Mutating an antibody Fv against aspartate 1-decarboxylase

The starting design is an antibody Fv modelled against strands and loops of aspartate 1-decarboxylase, with both its heavy chain (HC) and light chain (LC) touching the target.

Target sequence: MLITVLKSKIHNARVTVCNVDYEGSLSLDEELIKQANLRPYEKVLVANVTNGERFETYIIPAPANSREVGLNGAAARSAVVGDRVIVMAFAMKEPDEEVDTTVLIMDEENNIKEVKKLKA

Starting design: VH: QVQLVQSGAEVKKPGASVKVSCKASGYISPSDRIHWVRQAPGQGLEWMGYIIPAGGLKKYAQNFQDRVTMTRDTSISTAYMELSRLRSDDTAVYYCARSNGPRGFGGIFFYWGQGTTVTVSS VL: DIVMSQSPSSLSASVGDRVTITCKSSQSLYFEFEDKNLLAWYQQKPGKSPKLLIYWADKRASGVPDRFSGSGSGTDFTLTISSLQPEDFATYYCQQNYTDITFGQGTKLEIK

Predicted complex (target, then binder):
Amino acid sequence: MLITVLKSKIHNARVTVCNVDYEGSLSLDEELIKQANLRPYEKVLVANVTNGERFETYIIPAPANSREVGLNGAAARSAVVGDRVIVMAFAMKEPDEEVDTTVLIMDEENNIKEVKKLKA
Amino acid sequence: QVQLVQSGAEVKKPGASVKVSCKASGYISPSDRIHWVRQAPGQGLEWMGYIIPAGGLKKYAQNFQDRVTMTRDTSISTAYMELSRLRSDDTAVYYCARSNGPRGFGGIFFYWGQGTTVTVSS
Amino acid sequence: DIVMSQSPSSLSASVGDRVTITCKSSQSLYFEFEDKNLLAWYQQKPGKSPKLLIYWADKRASGVPDRFSGSGSGTDFTLTISSLQPEDFATYYCQQNYTDITFGQGTKLEIK
């Protein structure tokens, strides 16, 4: 029996780019991808804290240390620049399997304020 | 057409602060960034940081982190750079420059202000 | 920090000459996901603001004459002016935008 658990979370990131004319995706600073234990093309759930919208998309890289959190294509219609978002990725595991869960807490300039490491 | 118009030349004494303005005319995308770049006499270009006027997110170059403040007033399409505790080696021309927001454009300076000369002398 | 090194520091040339300026970065500027080299070239005349010539290493900005071309990838980049004109005497800067912003120290192109 597989269960679905939180694998990665980026809490309180600020949207820096909204571009409806680009291919649908969440572009994310490569350093944030690495620190959050994410991978390019990984499916994520995005919750917009500012307006209450929720949507699924996939990750594409932006240059490391750009602090980019960008919404492209249809996802760009669910946010404006400056909105706060939560980015979540999930893993399927056997109940007794351990999954390393990483949570990044962001400050208002998209720096990492805190990293939490958990076992799911 | 996009233009960046900066405030006029300033003469300051050591220890003072200077605040330079950069007014954008024409269309401004919410994702655009306003960068500040300075050039000391006879020297090259030195990046100071940027602000994203929509939302106010900013990043400062390490060498300026403790002395620079970048702000904006979106109601008049104006960005500001303030440099405190001025020294004689802060004498330079200060430019604002605009980059687009999409990936790969975030540091390409398509538009430059005319520059603001700041002279720091006793 | 990504260090940008330009060569030569200065260059004397005549109208009609072909000139080449090189720029080396301390790290690769190739952003694989977009297949772009995050390198730009600027021209600056005395008393004037810099002007964008080339971005993404080889893409000419709007309004820039065809005699200007950029090439290179990874860590090694070149700006070429195929037939130097009187208005081309200026200082040229390379600039990376992979991580933050770093400029080369500049190449001053003077009339011979």

Numbering runs sequentially along each chain, and residues without an HC or LC label belong to the target. CDR-H1 lies against Val17, Cys18 and Val81, while CDR-H2 reaches Thr16, Asn65 to Arg67, and the loop around Glu109. CDR-H3 meets Ser27 and Ile60. CDR-L1 covers Tyr41 and Ile60 to Pro63, and CDR-L3 touches Glu30 and Asn65. All structures, and all verdicts on binding, come from computation rather than measurement. Each candidate is built from and compared with the current lead, initially the starting design.

1. Problem: HC Arg33 grazes Ser66, and the backbone of HC Lys58 hydrogen-bonds to Arg67 and Glu109. What follows from HC R33N with HC K58Y? Solution: The pair is predicted to destabilize the complex severely and is dropped. No reliable pose emerges, and neither mutation can be blamed individually.

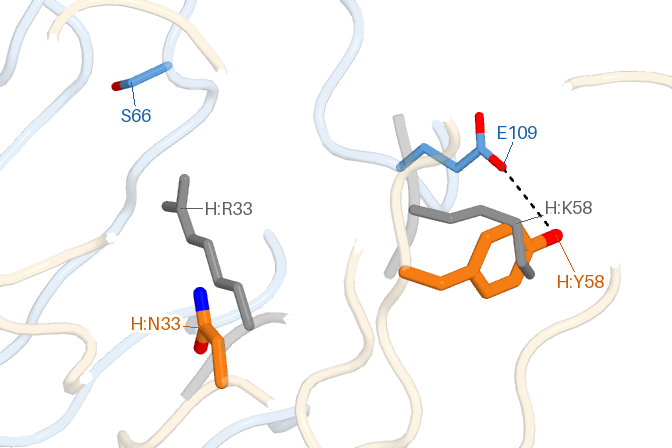
HC K58Y and HC R33N near Ser66 and Glu109, with old side chains gray, new ones orange and target residues blue. In every panel, a dashed line is a polar contact in that particular model; the text follows the consensus of the predictions, so the two can differ.

2. Problem: HC Ser31 touches Val17 and hydrogen-bonds to the Cys18 backbone, HC Arg33 brushes Ser66, and LC Phe31 covers Pro61 to Pro63. How do HC S31G, HC R33Y and LC F31L fare together? Solution: Predicted binding diminishes sharply, so the current lead stays. Losing a hydroxyl and an aromatic face could both matter, but the pose is too uncertain to tell.

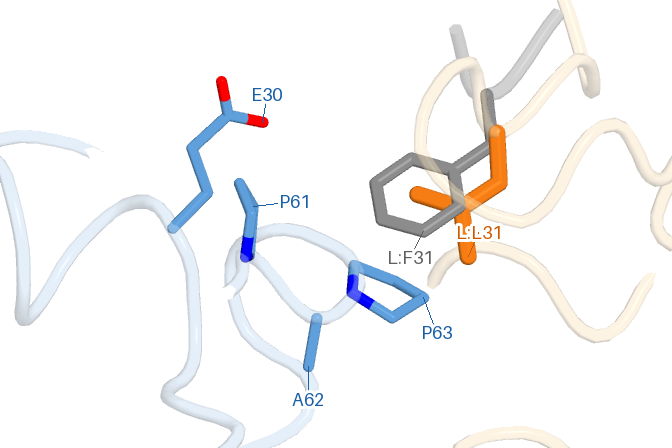
LC F31L beside Glu30, Pro61, Ala62 and Pro63.

3. Problem: What does HC S31V do alone, replacing the serine that contacts Val17 and Cys18? Solution: It is predicted to diminish binding greatly and is discarded. Its contacts cannot be assigned, but valine has no hydroxyl, suggesting that serine's hydrogen bond to the target backbone matters.

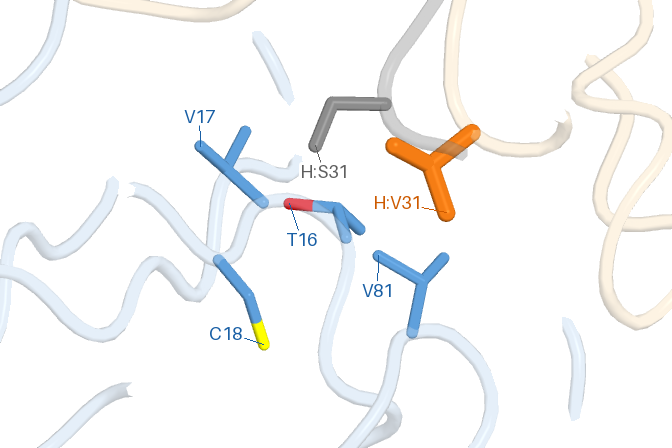
HC S31V, laid onto the current lead's pose, with Thr16, Val17, Cys18 and Val81.

4. Problem: HC Ile52 rests against Thr16. What is the effect of HC I52T? Solution: Strong destabilization is predicted, and isoleucine stays. The candidate has no dependable placement. Threonine is shorter and more polar, so it probably covers Thr16 less well.

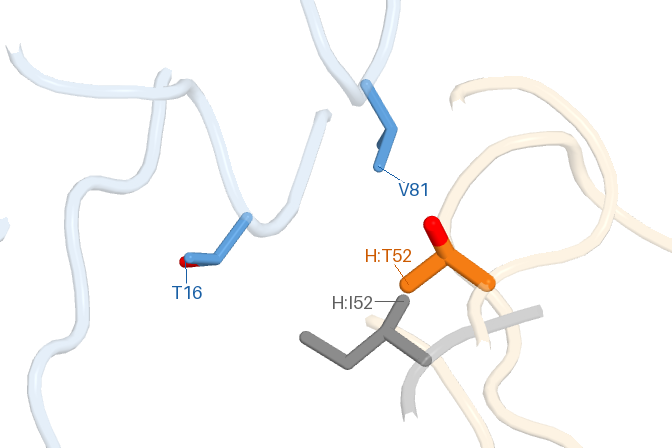
HC I52T next to Thr16 and Val81.

5. Problem: HC Pro30 leans on Val81. How does HC P30I compare? Solution: This mutation is predicted to destabilize the complex badly and is set aside. No trustworthy pose shows why, although proline's constrained backbone may help shape CDR-H1.

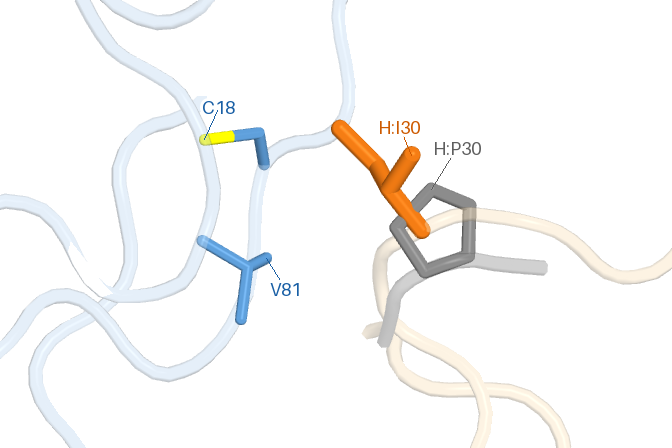
HC P30I with Cys18 and Val81.

6. Problem: LC Tyr98 hydrogen-bonds to Glu30, on a target helix. What happens with LC Y98W? Solution: Predicted binding is essentially unchanged, and the current lead stands. Tryptophan trades the Glu30 bond for packing against Pro63 and a bond to the Ala64 backbone. Elsewhere, gains such as a salt bridge from HC Arg33 to Glu68 may offset losses such as the bond from HC Tyr50 to Ser66.

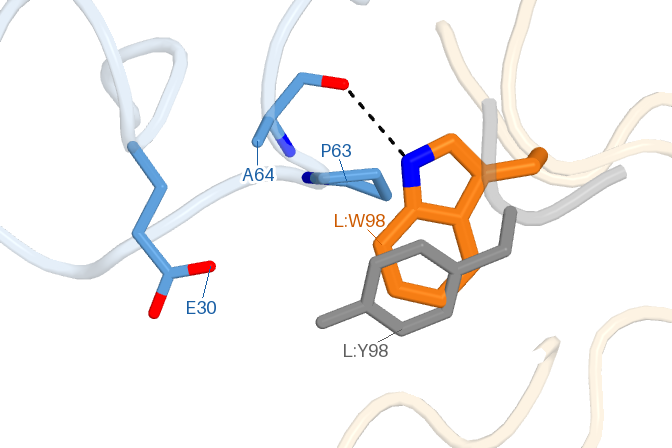
LC Y98W near Glu30, Pro63 and Ala64.

7. Problem: HC Gly55 only skims Arg14 and Gly82, as HC Pro102 does Val17 and Asn19. What comes of HC G55I with HC P102G? Solution: The pair is predicted to stabilize the complex, and this candidate becomes the current lead. HC Ile55 nestles against Arg14, Val81 and Gly82, and its backbone hydrogen-bonds to Arg14, while HC Gly102 makes little contact. The added nonpolar surface plausibly outweighs lost packing, including HC Ala54 against Val81, though neither mutation is tested alone.

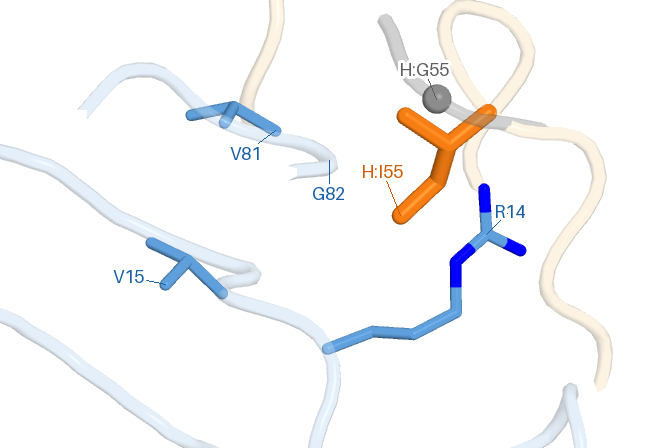
HC G55I among Arg14, Val15, Val81 and Gly82.

8. Problem: LC Phe33 lies against Pro40, Tyr41 and Pro61, LC Asn97 has no consistent contact, and LC Tyr98 now just brushes Glu30, Pro63 and Ala64. What do LC F33Y, LC N97H and LC Y98H do? Solution: Together they are predicted to boost binding, and all three are carried forward. LC Tyr33 keeps the same partners, LC His97 makes no lasting contact, and LC His98 grazes Pro63 and Ala64. Hydrogen bonds to Glu68 and Ala64 disappear elsewhere, so the contacts do not explain the gain.

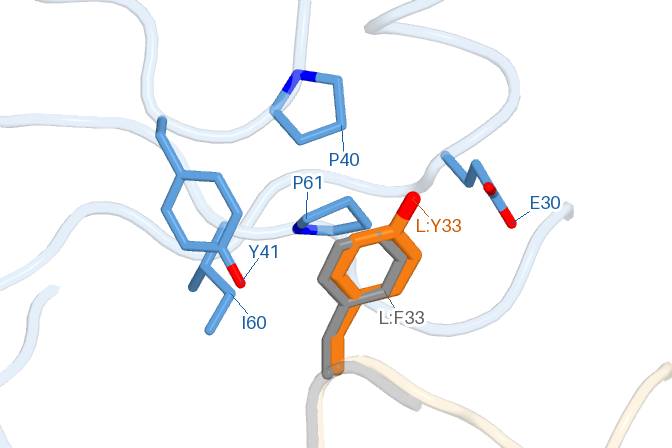
LC F33Y with Glu30, Pro40, Tyr41, Ile60 and Pro61.

9. Problem: HC Ser31 now bonds to the Thr16 backbone while touching Val17, and LC His98 skims Pro63 and Ala64. How does HC S31W with LC H98D perform? Solution: Binding is predicted to diminish drastically, and neither is kept. No convincing pose results. Losing the small hydrogen-bonding serine is a likely cause, as in candidate 3, although the new negative charge may contribute.

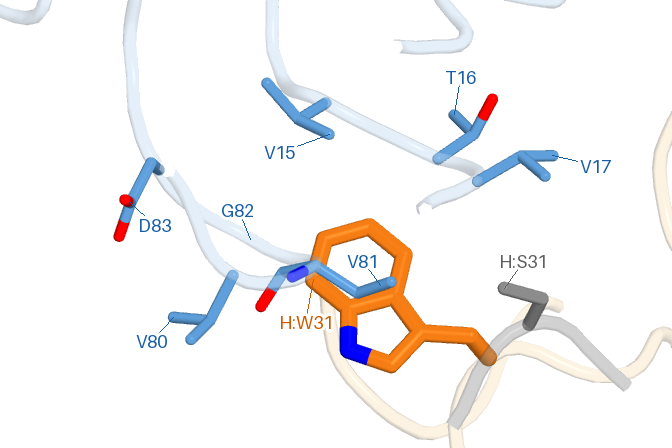
HC S31W, laid onto the current lead's pose, with Val15 to Val17 and Val80 to Asp83.

10. Problem: HC Pro30 contacts Val81, and HC Arg103 now rests on Tyr22. What results from HC P30F with HC R103T? Solution: The combination is predicted to destabilize the complex and is dropped. HC Phe30 still meets Val81, while HC Thr103 leaves Tyr22 to touch Ala62 and hydrogen-bond with Glu68. These contacts apparently fail to make up for proline's rigidity, arginine's reach, or both.

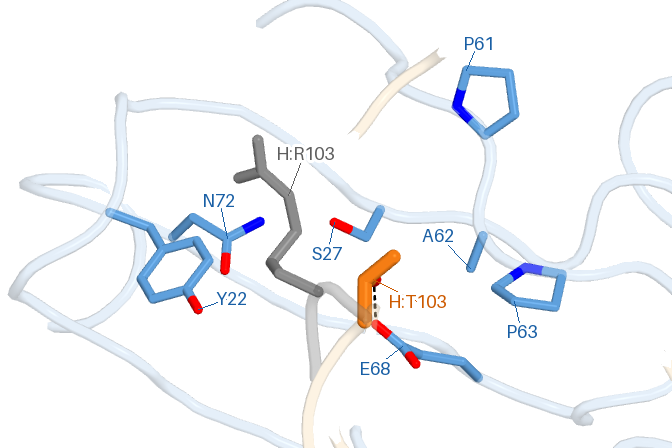
HC R103T amid Tyr22, Ser27, Ala62 and Glu68.

11. Problem: HC Ser31 contacts Thr16 and Val17, and HC Gly101 grazes Val17. HC Lys59 bonds to the Asn65 backbone and lies against the similarly charged Arg67. What about HC S31Y, HC K59Q and HC G101F together? Solution: The prediction is severe destabilization, so the current lead remains. The pose is unresolved. Replacing the serine may be explanation enough, masking any benefit from easing charge repulsion.

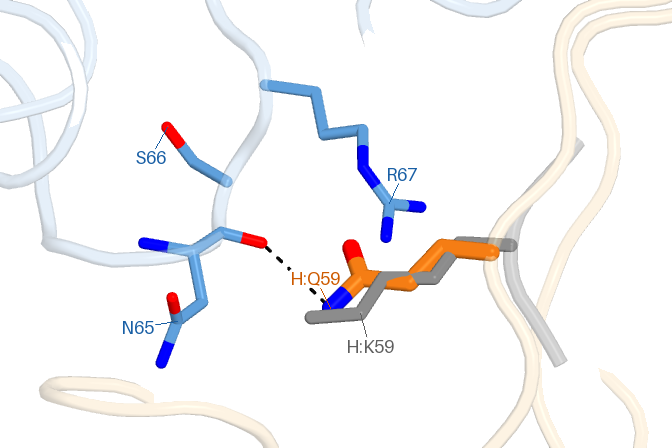
HC K59Q beside Asn65, Ser66 and Arg67.

12. Problem: LC Tyr33 covers Pro40, Tyr41 and Pro61, and LC Asp100 lightly touches Asn65. How do LC Y33F and LC D100I fare? Solution: They are predicted to diminish binding and are not adopted. Both positions keep their partners, but HC Lys59 loses its bond to Asn65. Removing polar groups may disturb nearby hydrogen bonding, though the mutations' effects cannot be separated.

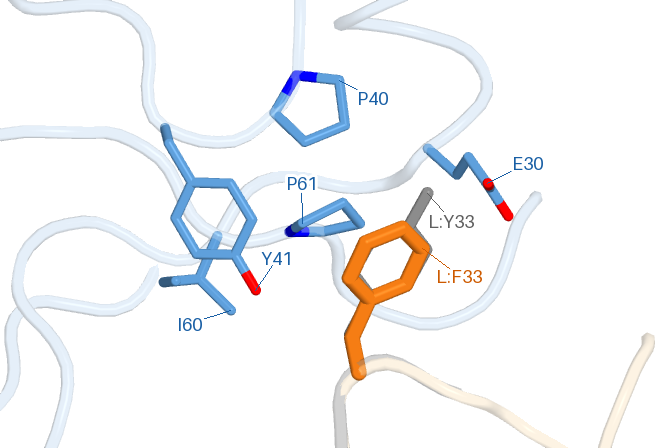
LC Y33F with Glu30, Pro40, Tyr41, Ile60 and Pro61.

13. Problem: HC Gly106 has no regular partner on the target. What does HC G106Y do? Solution: A boost in binding is predicted, and the mutation joins the current lead. Tyrosine settles against Ser66. Nearby, the HC Gly102 backbone gains a bond to Glu68, and HC Arg103 bonds to Ser27 and touches Ala62. The ring probably both adds contact surface and steadies CDR-H3.

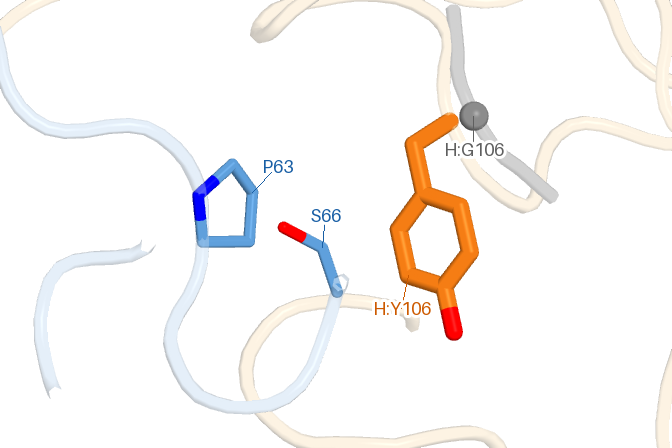
HC G106Y near Pro63 and Ser66.

14. Problem: HC Lys58 now forms a salt bridge with Glu109 besides its backbone bonds. HC Arg103 lies against Tyr22, Ile60 and Ala62, pairs with Glu23, and hydrogen-bonds to Ser25, Ser27 and Glu68. LC Tyr33 covers Pro40, Tyr41, Ile60 and Pro61. What follows from HC K58N, HC R103N and LC Y33F? Solution: The trio is predicted to destabilize the complex, leaving the current lead in place. HC Asn58 keeps only the backbone bonds, HC Asn103 touches Tyr22 and bonds to Asn19, and LC Phe33 loses Ile60. Losing both salt bridges is a plausible cause, and HC Lys59 again releases Asn65.

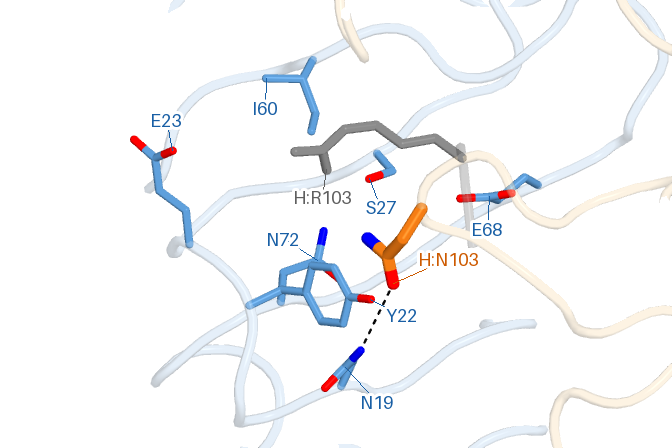
HC R103N amid Asn19, Tyr22, Glu23, Ser27, Ile60 and Glu68.

The best design overall is candidate 13, carrying HC G55I, HC P102G, HC G106Y, LC F33Y, LC N97H and LC Y98H. Together these are predicted to stabilize the complex greatly relative to the start.

Final design: VH: QVQLVQSGAEVKKPGASVKVSCKASGYISPSDRIHWVRQAPGQGLEWMGYIIPAIGLKKYAQNFQDRVTMTRDTSISTAYMELSRLRSDDTAVYYCARSNGGRGFYGIFFYWGQGTTVTVSS VL: DIVMSQSPSSLSASVGDRVTITCKSSQSLYFEYEDKNLLAWYQQKPGKSPKLLIYWADKRASGVPDRFSGSGSGTDFTLTISSLQPEDFATYYCQQHHTDITFGQGTKLEIK

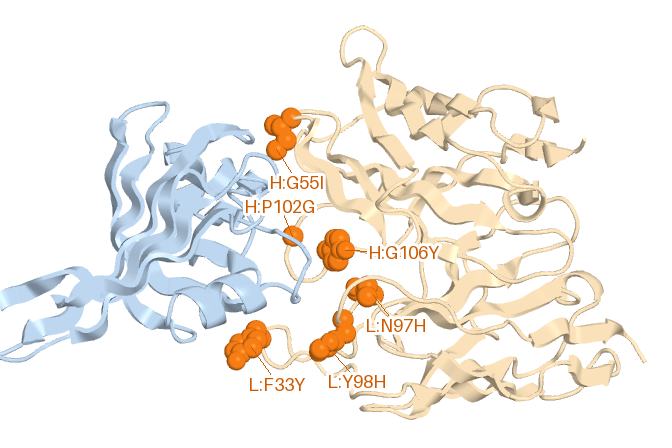
The final complex, with the target pale blue, the binder pale orange and side chains that differ from the start as orange spheres.

Against this target, the predictions favor keeping proline at HC 30 beside Val81, a small hydrogen-bonding serine at HC 31 beside Val17, and nonpolar isoleucine at HC 52 over Thr16. Single mutations at each are very costly. They also favor tyrosine at HC 106 against Ser66.

Evidence from combined mutations is less direct. It points to a hydrophobic side chain at HC 55 near Arg14 and Val81, accompanied by glycine at HC 102, and to long, positive side chains at HC 58 and HC 103 that reach Glu109 and Glu23. Aromatic rings at LC 31 and LC 33, preferably tyrosine at the latter, suit the proline-rich patch around Pro61, while LC 98 tolerates several ring types. The predictions argue against shortening the charged side chains, or assuming that a more hydrophobic residue will make up for a polar one.